Scientist: The target is a putative transcriptional regulator from the Parcubacteria group: MSQVISKKTDKKIKNEPVCGKALARGLKIFGDTWTLFIINSLSSGEKRFCELQREVGDLNPVTLTNRLKTLEGEGFIDRKKEAIDKLSVSYLLTKKGRGMLPVLKKIESFAKQYV

The starting design is a 75-residue minibinder: SEMERKMLKDKLKEINKDLKKIMDYIEKVMDHPENLTPEERAEYMSEEGIEKFNNAQDEAYILQAQRESVKKELQ

Computed backbone of the complex, before any changes:
């Protein structure tokens, strides 16, 4: 099914989105506002869970944890745990994760000009 | 004195007990969110649950600071 018009109300109904496999993979990970806020927060250095939570708008701990686990599992962040202080779990961008920072800058530039 | 040292050791034991209970609550969502029941998940995601979780984090940091102070007095 394509962009061709639906005959029911004479209005064209768009089929499901079609995109390349790489874009689809990227959108699955980064098509979430919370994920982009987390990456932005970590751009300034490593953060503890509570610091991240505050910087992304006091996100509930279930959602924050799930997003962090996804980013860690995909290799975009590392989780650091001090052996002595369990409350000192912190997160930082990997080299791979830093690759998203130019993307964030492009989003920002676009928004300043057009939004 | 030996009595003062015993009182500090008893305080340290109480702090560690309280800290363990609070850390168990915090780590349940931070380490193993997949093990949450639907009811527990809803609680952590609620406004009341977010506040409770934030308070638990604050208390844990306070207890950690108290623990370090007691350890310093015992050295």
């Amino acid at each position: 099914m394509s962009q061709v018009i639906s005959k029911k109300t004479d209005k064209k109904i768009k089929n499901e989105p079609v995109c390349g496999k790489a874009l689809a993979r990227g959108l699955k990970i980064f098509g979430d506002t919370w994920t982009l806020f987390i990456i932005n927060s970590l751009s300034s250095g490593e953060k503890r869970f509570c610091e991240l939570q505050r910087e992304v708008g006091d996100l509930n701990p279930v959602t924050l944890t799930n997003r962090l686990k996804t980013l860690e599992g995909e290799g975009f962040i590392d989780r650091k745990k001090e052996a002595i202080d369990k409350l000192s779990v912190s997160y930082l961008l990997t080299k791979k994760g830093r690759g998203m920072l130019p993307v964030l800058k492009k989003i920002e530039s676009f928004a300043k000009q057009y939004v | 004195s030996e009595m003062e040292r015993k009182m500090l050791k008893d305080k340290l034991k109480e702090i560690n007990k309280d800290l363990k209970k609070i850390m168990d609550y915090i780590e349940k969502v931070m380490d193993h969110p997949e093990n949450l029941t639907p009811e527990e998940r809803a609680e952590y995601m609620s406004e009341e649950g977010i506040e409770k979780f934030n308070n638990a984090q604050d208390e844990a940091y306070i207890l950690q600071a108290q623990r370090e102070s007691v350890k310093k007095e015992l050295q």

How does it sit?

Colleague: All structures and binding effects here are computed, not measured. Three binder helices meet the target. Binder Val29, Met30, Tyr44, Met45 and Phe53 cover target Phe49, Pro61 and Val62, while binder Met23 and Tyr61 rest against target Leu87.

Scientist: In the third helix, binder Asn54 grazes target Gln53. Does N54Q make binding less effective?

Colleague: No, it is predicted to be more effective, and this becomes the current lead. Gln54 lies against target Gln53 and hydrogen-bonds to target Asp58, probably through its longer reach. The binder's own Asp58 also gains a salt bridge to target Arg54.

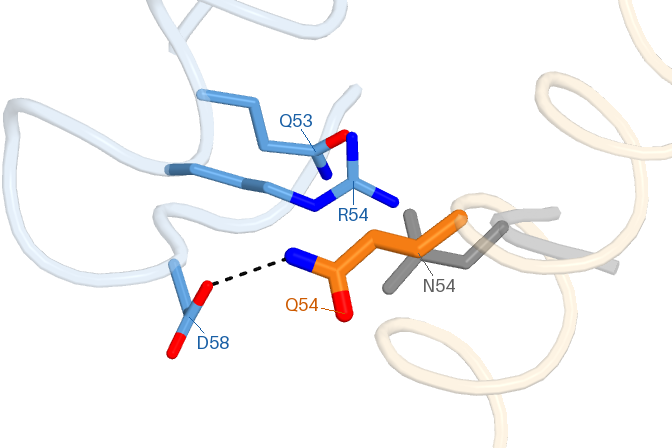
N54Q near target Gln53, Arg54 and Asp58, with the old side chain gray, the new orange and target residues blue. Here and below, any dashes link polar atoms that lie close in one sampled model; the description keeps to bonds found in a majority of the models.

Scientist: Binder Met45 contacts target Asn60 and Val62, and binder Gln64 now brushes target Asp85 and Leu87. With M45Q/Q64K, does the binder hold on differently?

Colleague: Yes, its predicted hold weakens. Lys64 forms a salt bridge with Asp85, but Gln45 only skims Asn60. Losing nonpolar cover over Val62 may outweigh the new charge pair.

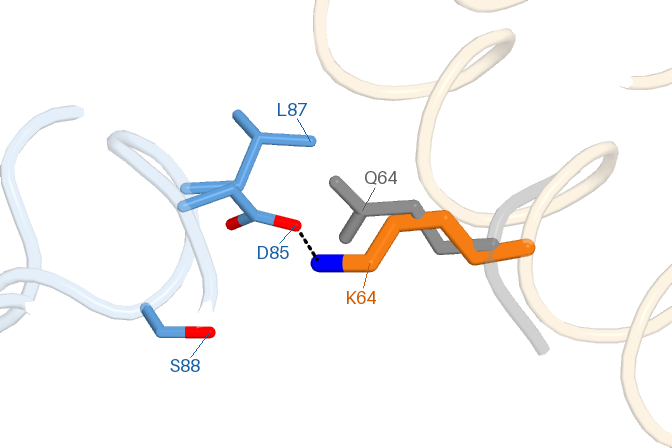
Q64K near target Asp85, Leu87 and Ser88.

Scientist: Binder Ile50 rests on target Asp58 and Asn60. Would I50T/Q64K help or hurt?

Colleague: It is predicted to help, so both substitutions join N54Q in the current lead. The smaller Thr50 meets target Asn60 and Pro61, and Lys64 again pairs with target Asp85. Either could supply the gain, and M45Q now looks the likelier problem in the previous round.

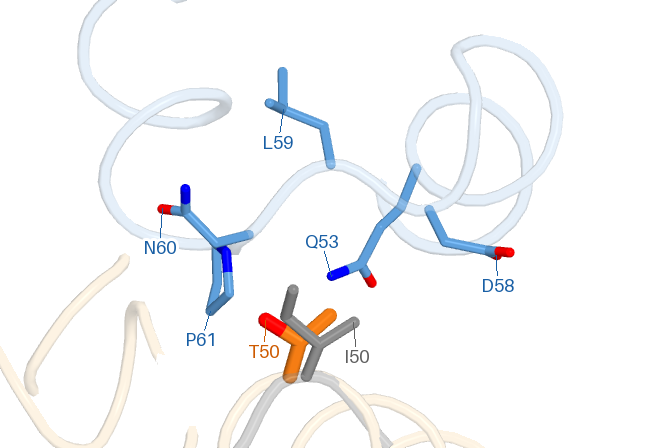
I50T near target Asp58, Asn60 and Pro61.

Scientist: Binder Met30 touches target Phe49 and Lys86, while binder Thr50 sits by target Pro61. Can you tell me whether M30F/T50M improves affinity?

Colleague: No, predicted affinity drops sharply. No reliable binding arrangement emerges. Both replacements are bulkier and may crowd the interface, but neither can be singled out.

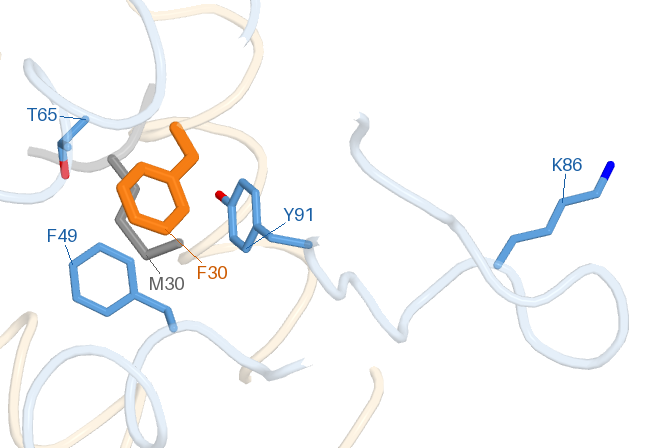
M30F near target Phe49, Thr65, Lys86 and Tyr91.

Scientist: Does changing only that methionine, with M30N, weaken binding?

Colleague: Yes, greatly, in the prediction, and the binder's placement is uncertain. Short, polar asparagine probably cannot replace a flexible, nonpolar chain against target Phe49.

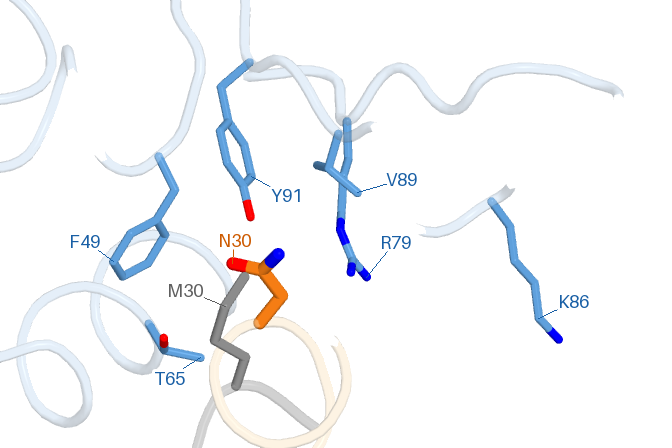
M30N near target Phe49, Lys86 and Val89.

Scientist: Binder Asp31 has a salt bridge to target Lys86 and a backbone hydrogen bond to target Lys69. Does D31R change the hold?

Colleague: Yes, the modelled hold loosens. The backbone bond survives but the salt bridge goes, and arginine probably sits poorly beside positively charged lysines.

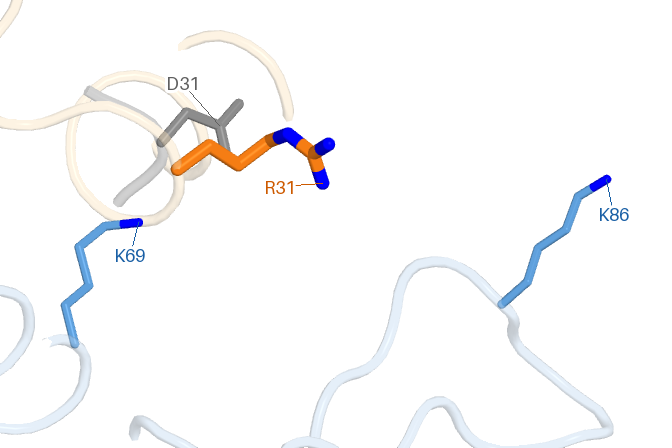
D31R near target Lys69 and Lys86.

Scientist: Binder Phe53 lies against target Phe49 and Pro61. Would changing it along with that aspartate, in D31I/F53Y, help or hurt?

Colleague: It is predicted to hurt badly. Tyr53 keeps both contacts, but Ile31 loses target Lys86 and only grazes target Lys69, and other first-helix contacts vanish. The missing charge or the added hydroxyl could be responsible.

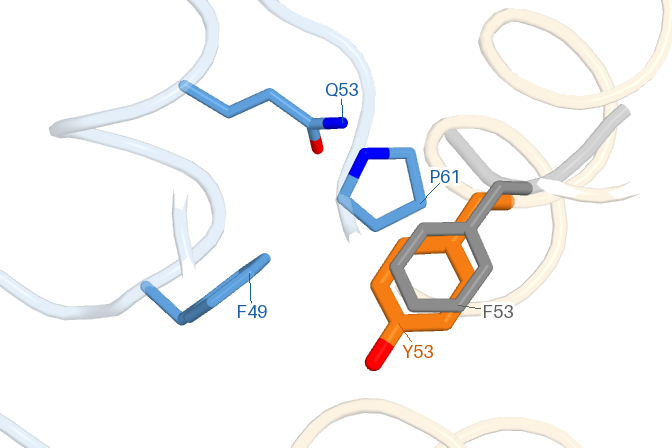
F53Y near target Phe49, Gln53 and Pro61.

Scientist: Binder Asp58 and Lys64 pair with target Arg54 and Asp85, respectively. Does D58L/K64I improve affinity?

Colleague: No, computed affinity drops. Leu58 finds no lasting partner, while Ile64 rests on target Asp85 and Leu87. That packing apparently cannot make up for the lost salt bridges.

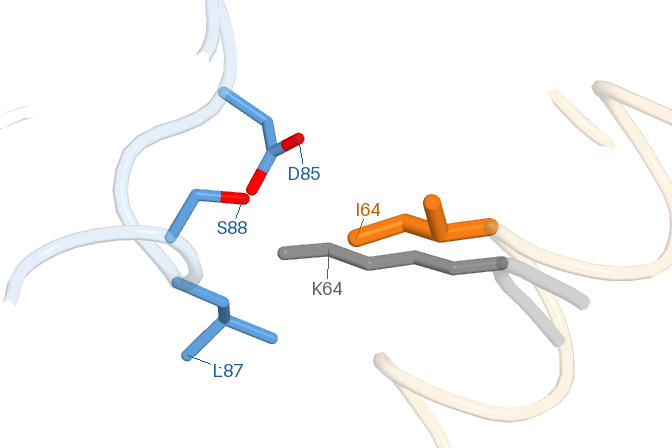
K64I near target Asp85, Leu87 and Ser88.

Scientist: Pro33, in a binder loop, contacts target Thr65 and Lys69. Does P33N/K64D, which also replaces that lysine, make binding less effective?

Colleague: Yes, far less, by prediction, with no dependable placement. The loop may slacken, and Asp64 may repel target Asp85; this round cannot separate the two.

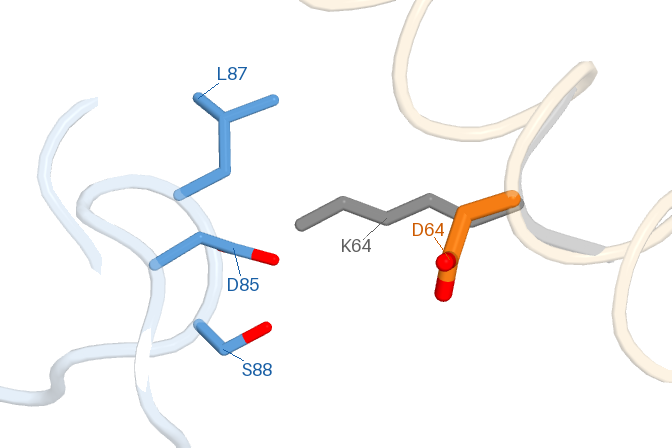
K64D laid onto the earlier design's pose, near target Asp85, Leu87 and Ser88.

Scientist: In the second helix, binder Arg41 hardly reaches target Val62. Does R41Y alter the hold?

Colleague: Yes, the predicted hold is much weaker. Tyr41 settles against Val62, while binder Gln57 loses its hydrogen bond to the backbone of target Cys50. These changes hardly explain so large a drop.

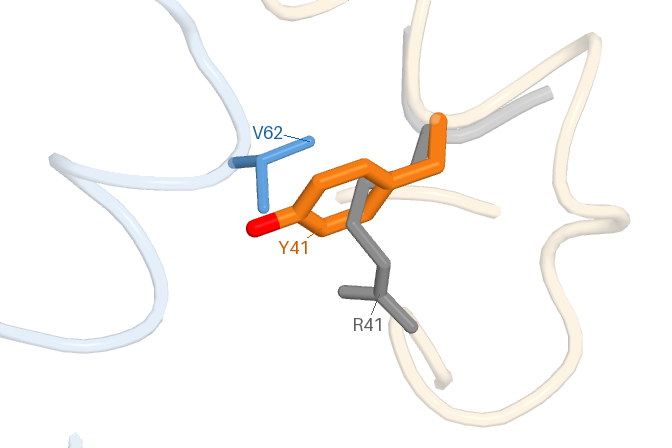
R41Y near target Val62.

Scientist: Back at the binder proline beside target Thr65 and Lys69, would P33N alone help or hurt?

Colleague: It is predicted to hurt severely, leaving no trustworthy arrangement. Proline's rigid ring probably shapes the loop. This could account for the P33N/K64D result, so the effect of K64D remains unknown.

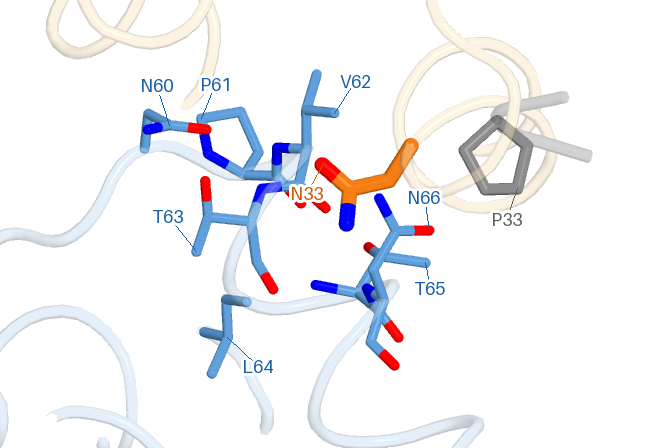
P33N laid onto the earlier design's pose, near target Asn60 through Asn66.

Scientist: At binder Arg41 again, with its faint contact to target Val62, does R41E improve affinity?

Colleague: No, expected affinity falls steeply. Glu41 has no stable target contact, and binder Ile26, Gln57 and Asp58 each lose an interaction. Both replacements at 41 remove a positive charge, which might support the binder's fold or orientation.

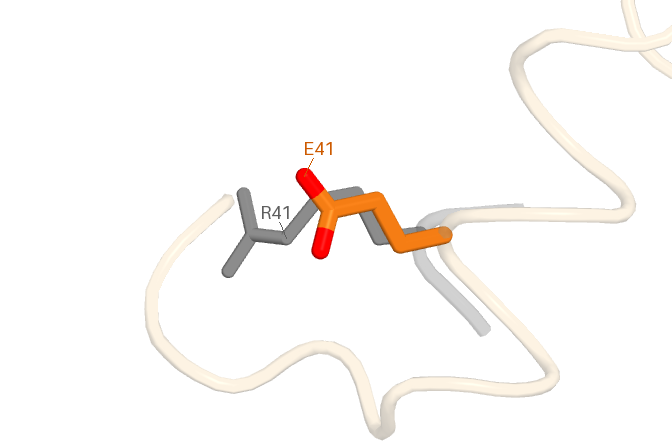
R41E with the old binder laid onto the new pose and no target residue close enough to draw.

Scientist: In the first helix, binder Glu27 leans on target Lys86. Does E27R weaken binding?

Colleague: Yes, modelled binding weakens. Arg27 just brushes target Leu87, and binder Met23, Ile26 and Met30 lose contacts along target Asp85 to Leu87. Repulsion from Lys86 may unsettle this stretch.

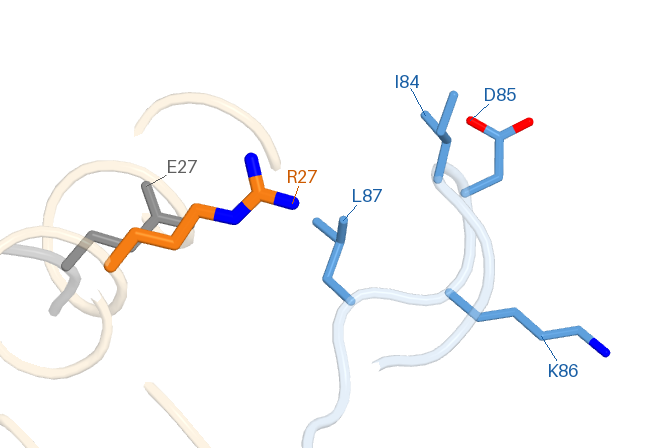
E27R near target Ile84 through Leu87.

Scientist: If we also replace the binder's ring against target Phe49 and Pro61, giving E27R/F53L, does it hold differently?

Colleague: Yes, it is predicted to hold far less well than the current lead, and its position is unresolved. Since E27R alone costs less, leucine probably fills the aromatic ring's space poorly.

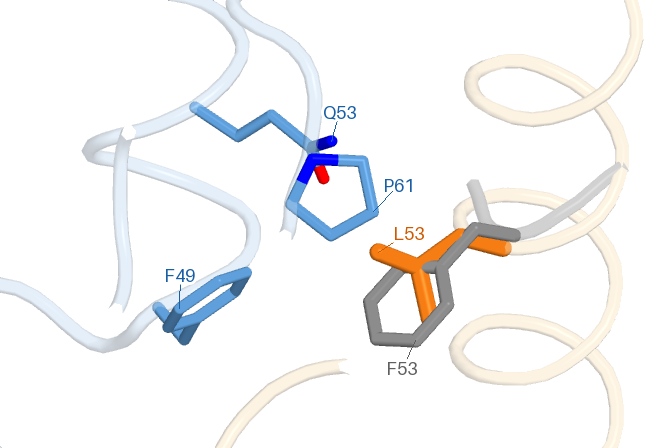
F53L laid onto the earlier design's pose, near target Phe49, Gln53 and Pro61.

Scientist: Binder Pro33 meets target Thr65 and Lys69, and binder Thr50 meets target Asn60 and Pro61. Would P33Q/T50Y help or hurt?

Colleague: It is expected to hurt greatly. No convincing complex emerges. Losing proline may be enough, so tyrosine's bulk cannot be judged separately.

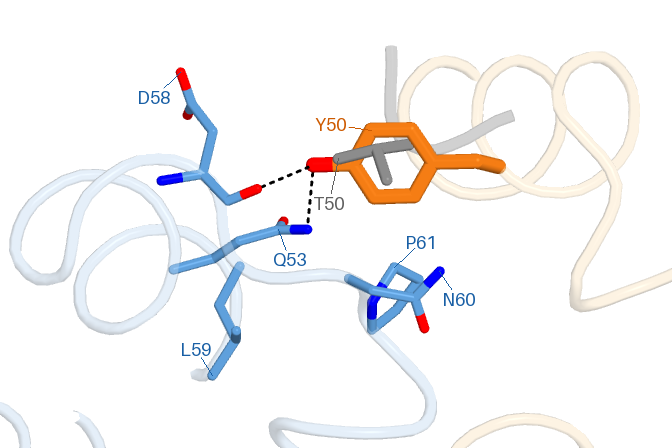
T50Y near target Asp58, Asn60 and Pro61.

Scientist: Binder Met23 lies across target Asp85 and Leu87. Does M23Q raise affinity?

Colleague: No, predicted affinity declines. Gln23 contacts target Lys86 and Leu87, while binder Tyr61 loses its hydrogen bond to that leucine's backbone. A polar amide may suit this spot less than methionine.

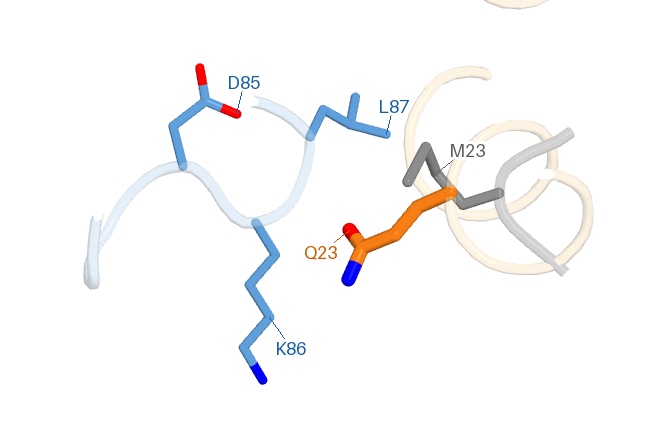
M23Q near target Asp85, Lys86 and Leu87.

Scientist: Binder Ile26 touches target Leu87, and binder Tyr44 covers target Pro61 and Val62. Does I26V/Y44A make binding less effective?

Colleague: Yes, according to the prediction. Val26 still reaches Leu87, but Ala44 only skims target Asn60 to Val62. Losing the ring is a plausible cause, though it is not isolated.

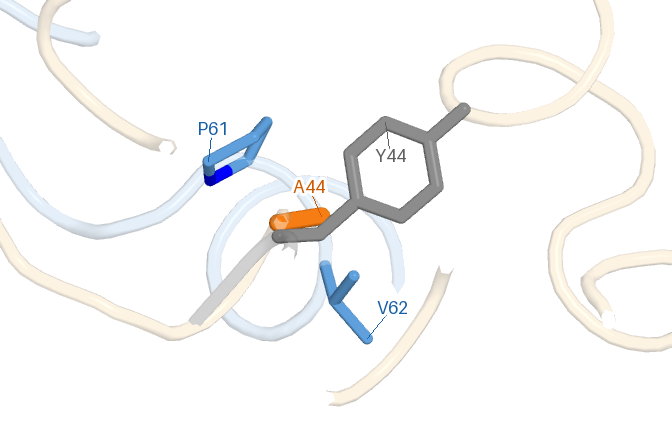
Y44A near target Pro61 and Val62.

Scientist: At that same isoleucine against target Leu87, does I26T change the hold?

Colleague: Yes, the computed hold weakens. Thr26 scarcely reaches Leu87, and binder Met30 and Asp31 lose packing against target Lys86. Threonine is probably too small and polar here.

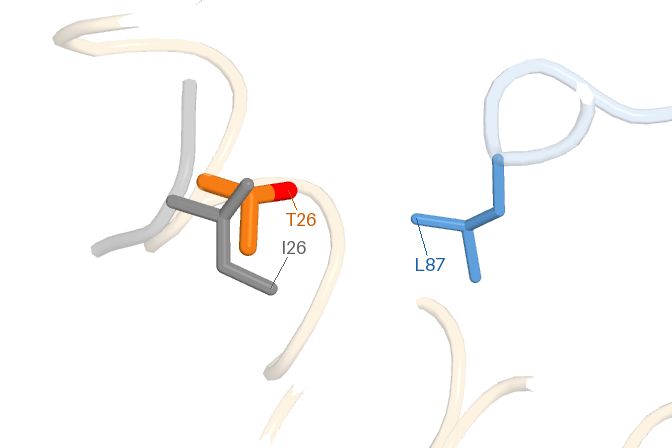
I26T near target Leu87.

Scientist: Which design comes out best overall?

Colleague: The one carrying I50T/N54Q/Q64K, which has a confidently modelled interface and is predicted to bind far better than the start: SEMERKMLKDKLKEINKDLKKIMDYIEKVMDHPENLTPEERAEYMSEEGTEKFQNAQDEAYILKAQRESVKKELQ

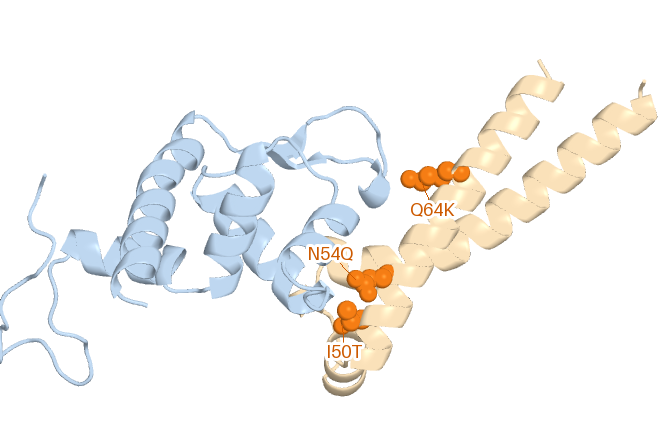
The final complex, with the target pale blue, the binder pale orange and side chains differing from the start as orange spheres.

Scientist: What does this target want from a binder?

Colleague: The predictions favor nonpolar cover for target Phe49, Pro61 and Val62, using flexible Met30 and Met45 and aromatic Tyr44 and Phe53 on the binder. Target Leu87 likewise suits binder Met23, Ile26 and Tyr61.

Around these patches, they favor matched polar partners: binder Asp31, Asp58 and Lys64 opposite target Lys86, Arg54 and Asp85, respectively, and binder Gln54 reaching target Asp58. A small threonine fits at binder position 50, though its benefit appears only together with Lys64.

They also favor keeping the binder's rigid Pro33 and, for less clear reasons, Arg41. They argue against placing positive charge beside target Lys86, trading the salt bridges for nonpolar contacts, or making the binder's nonpolar residues at 23, 26 and 30 polar.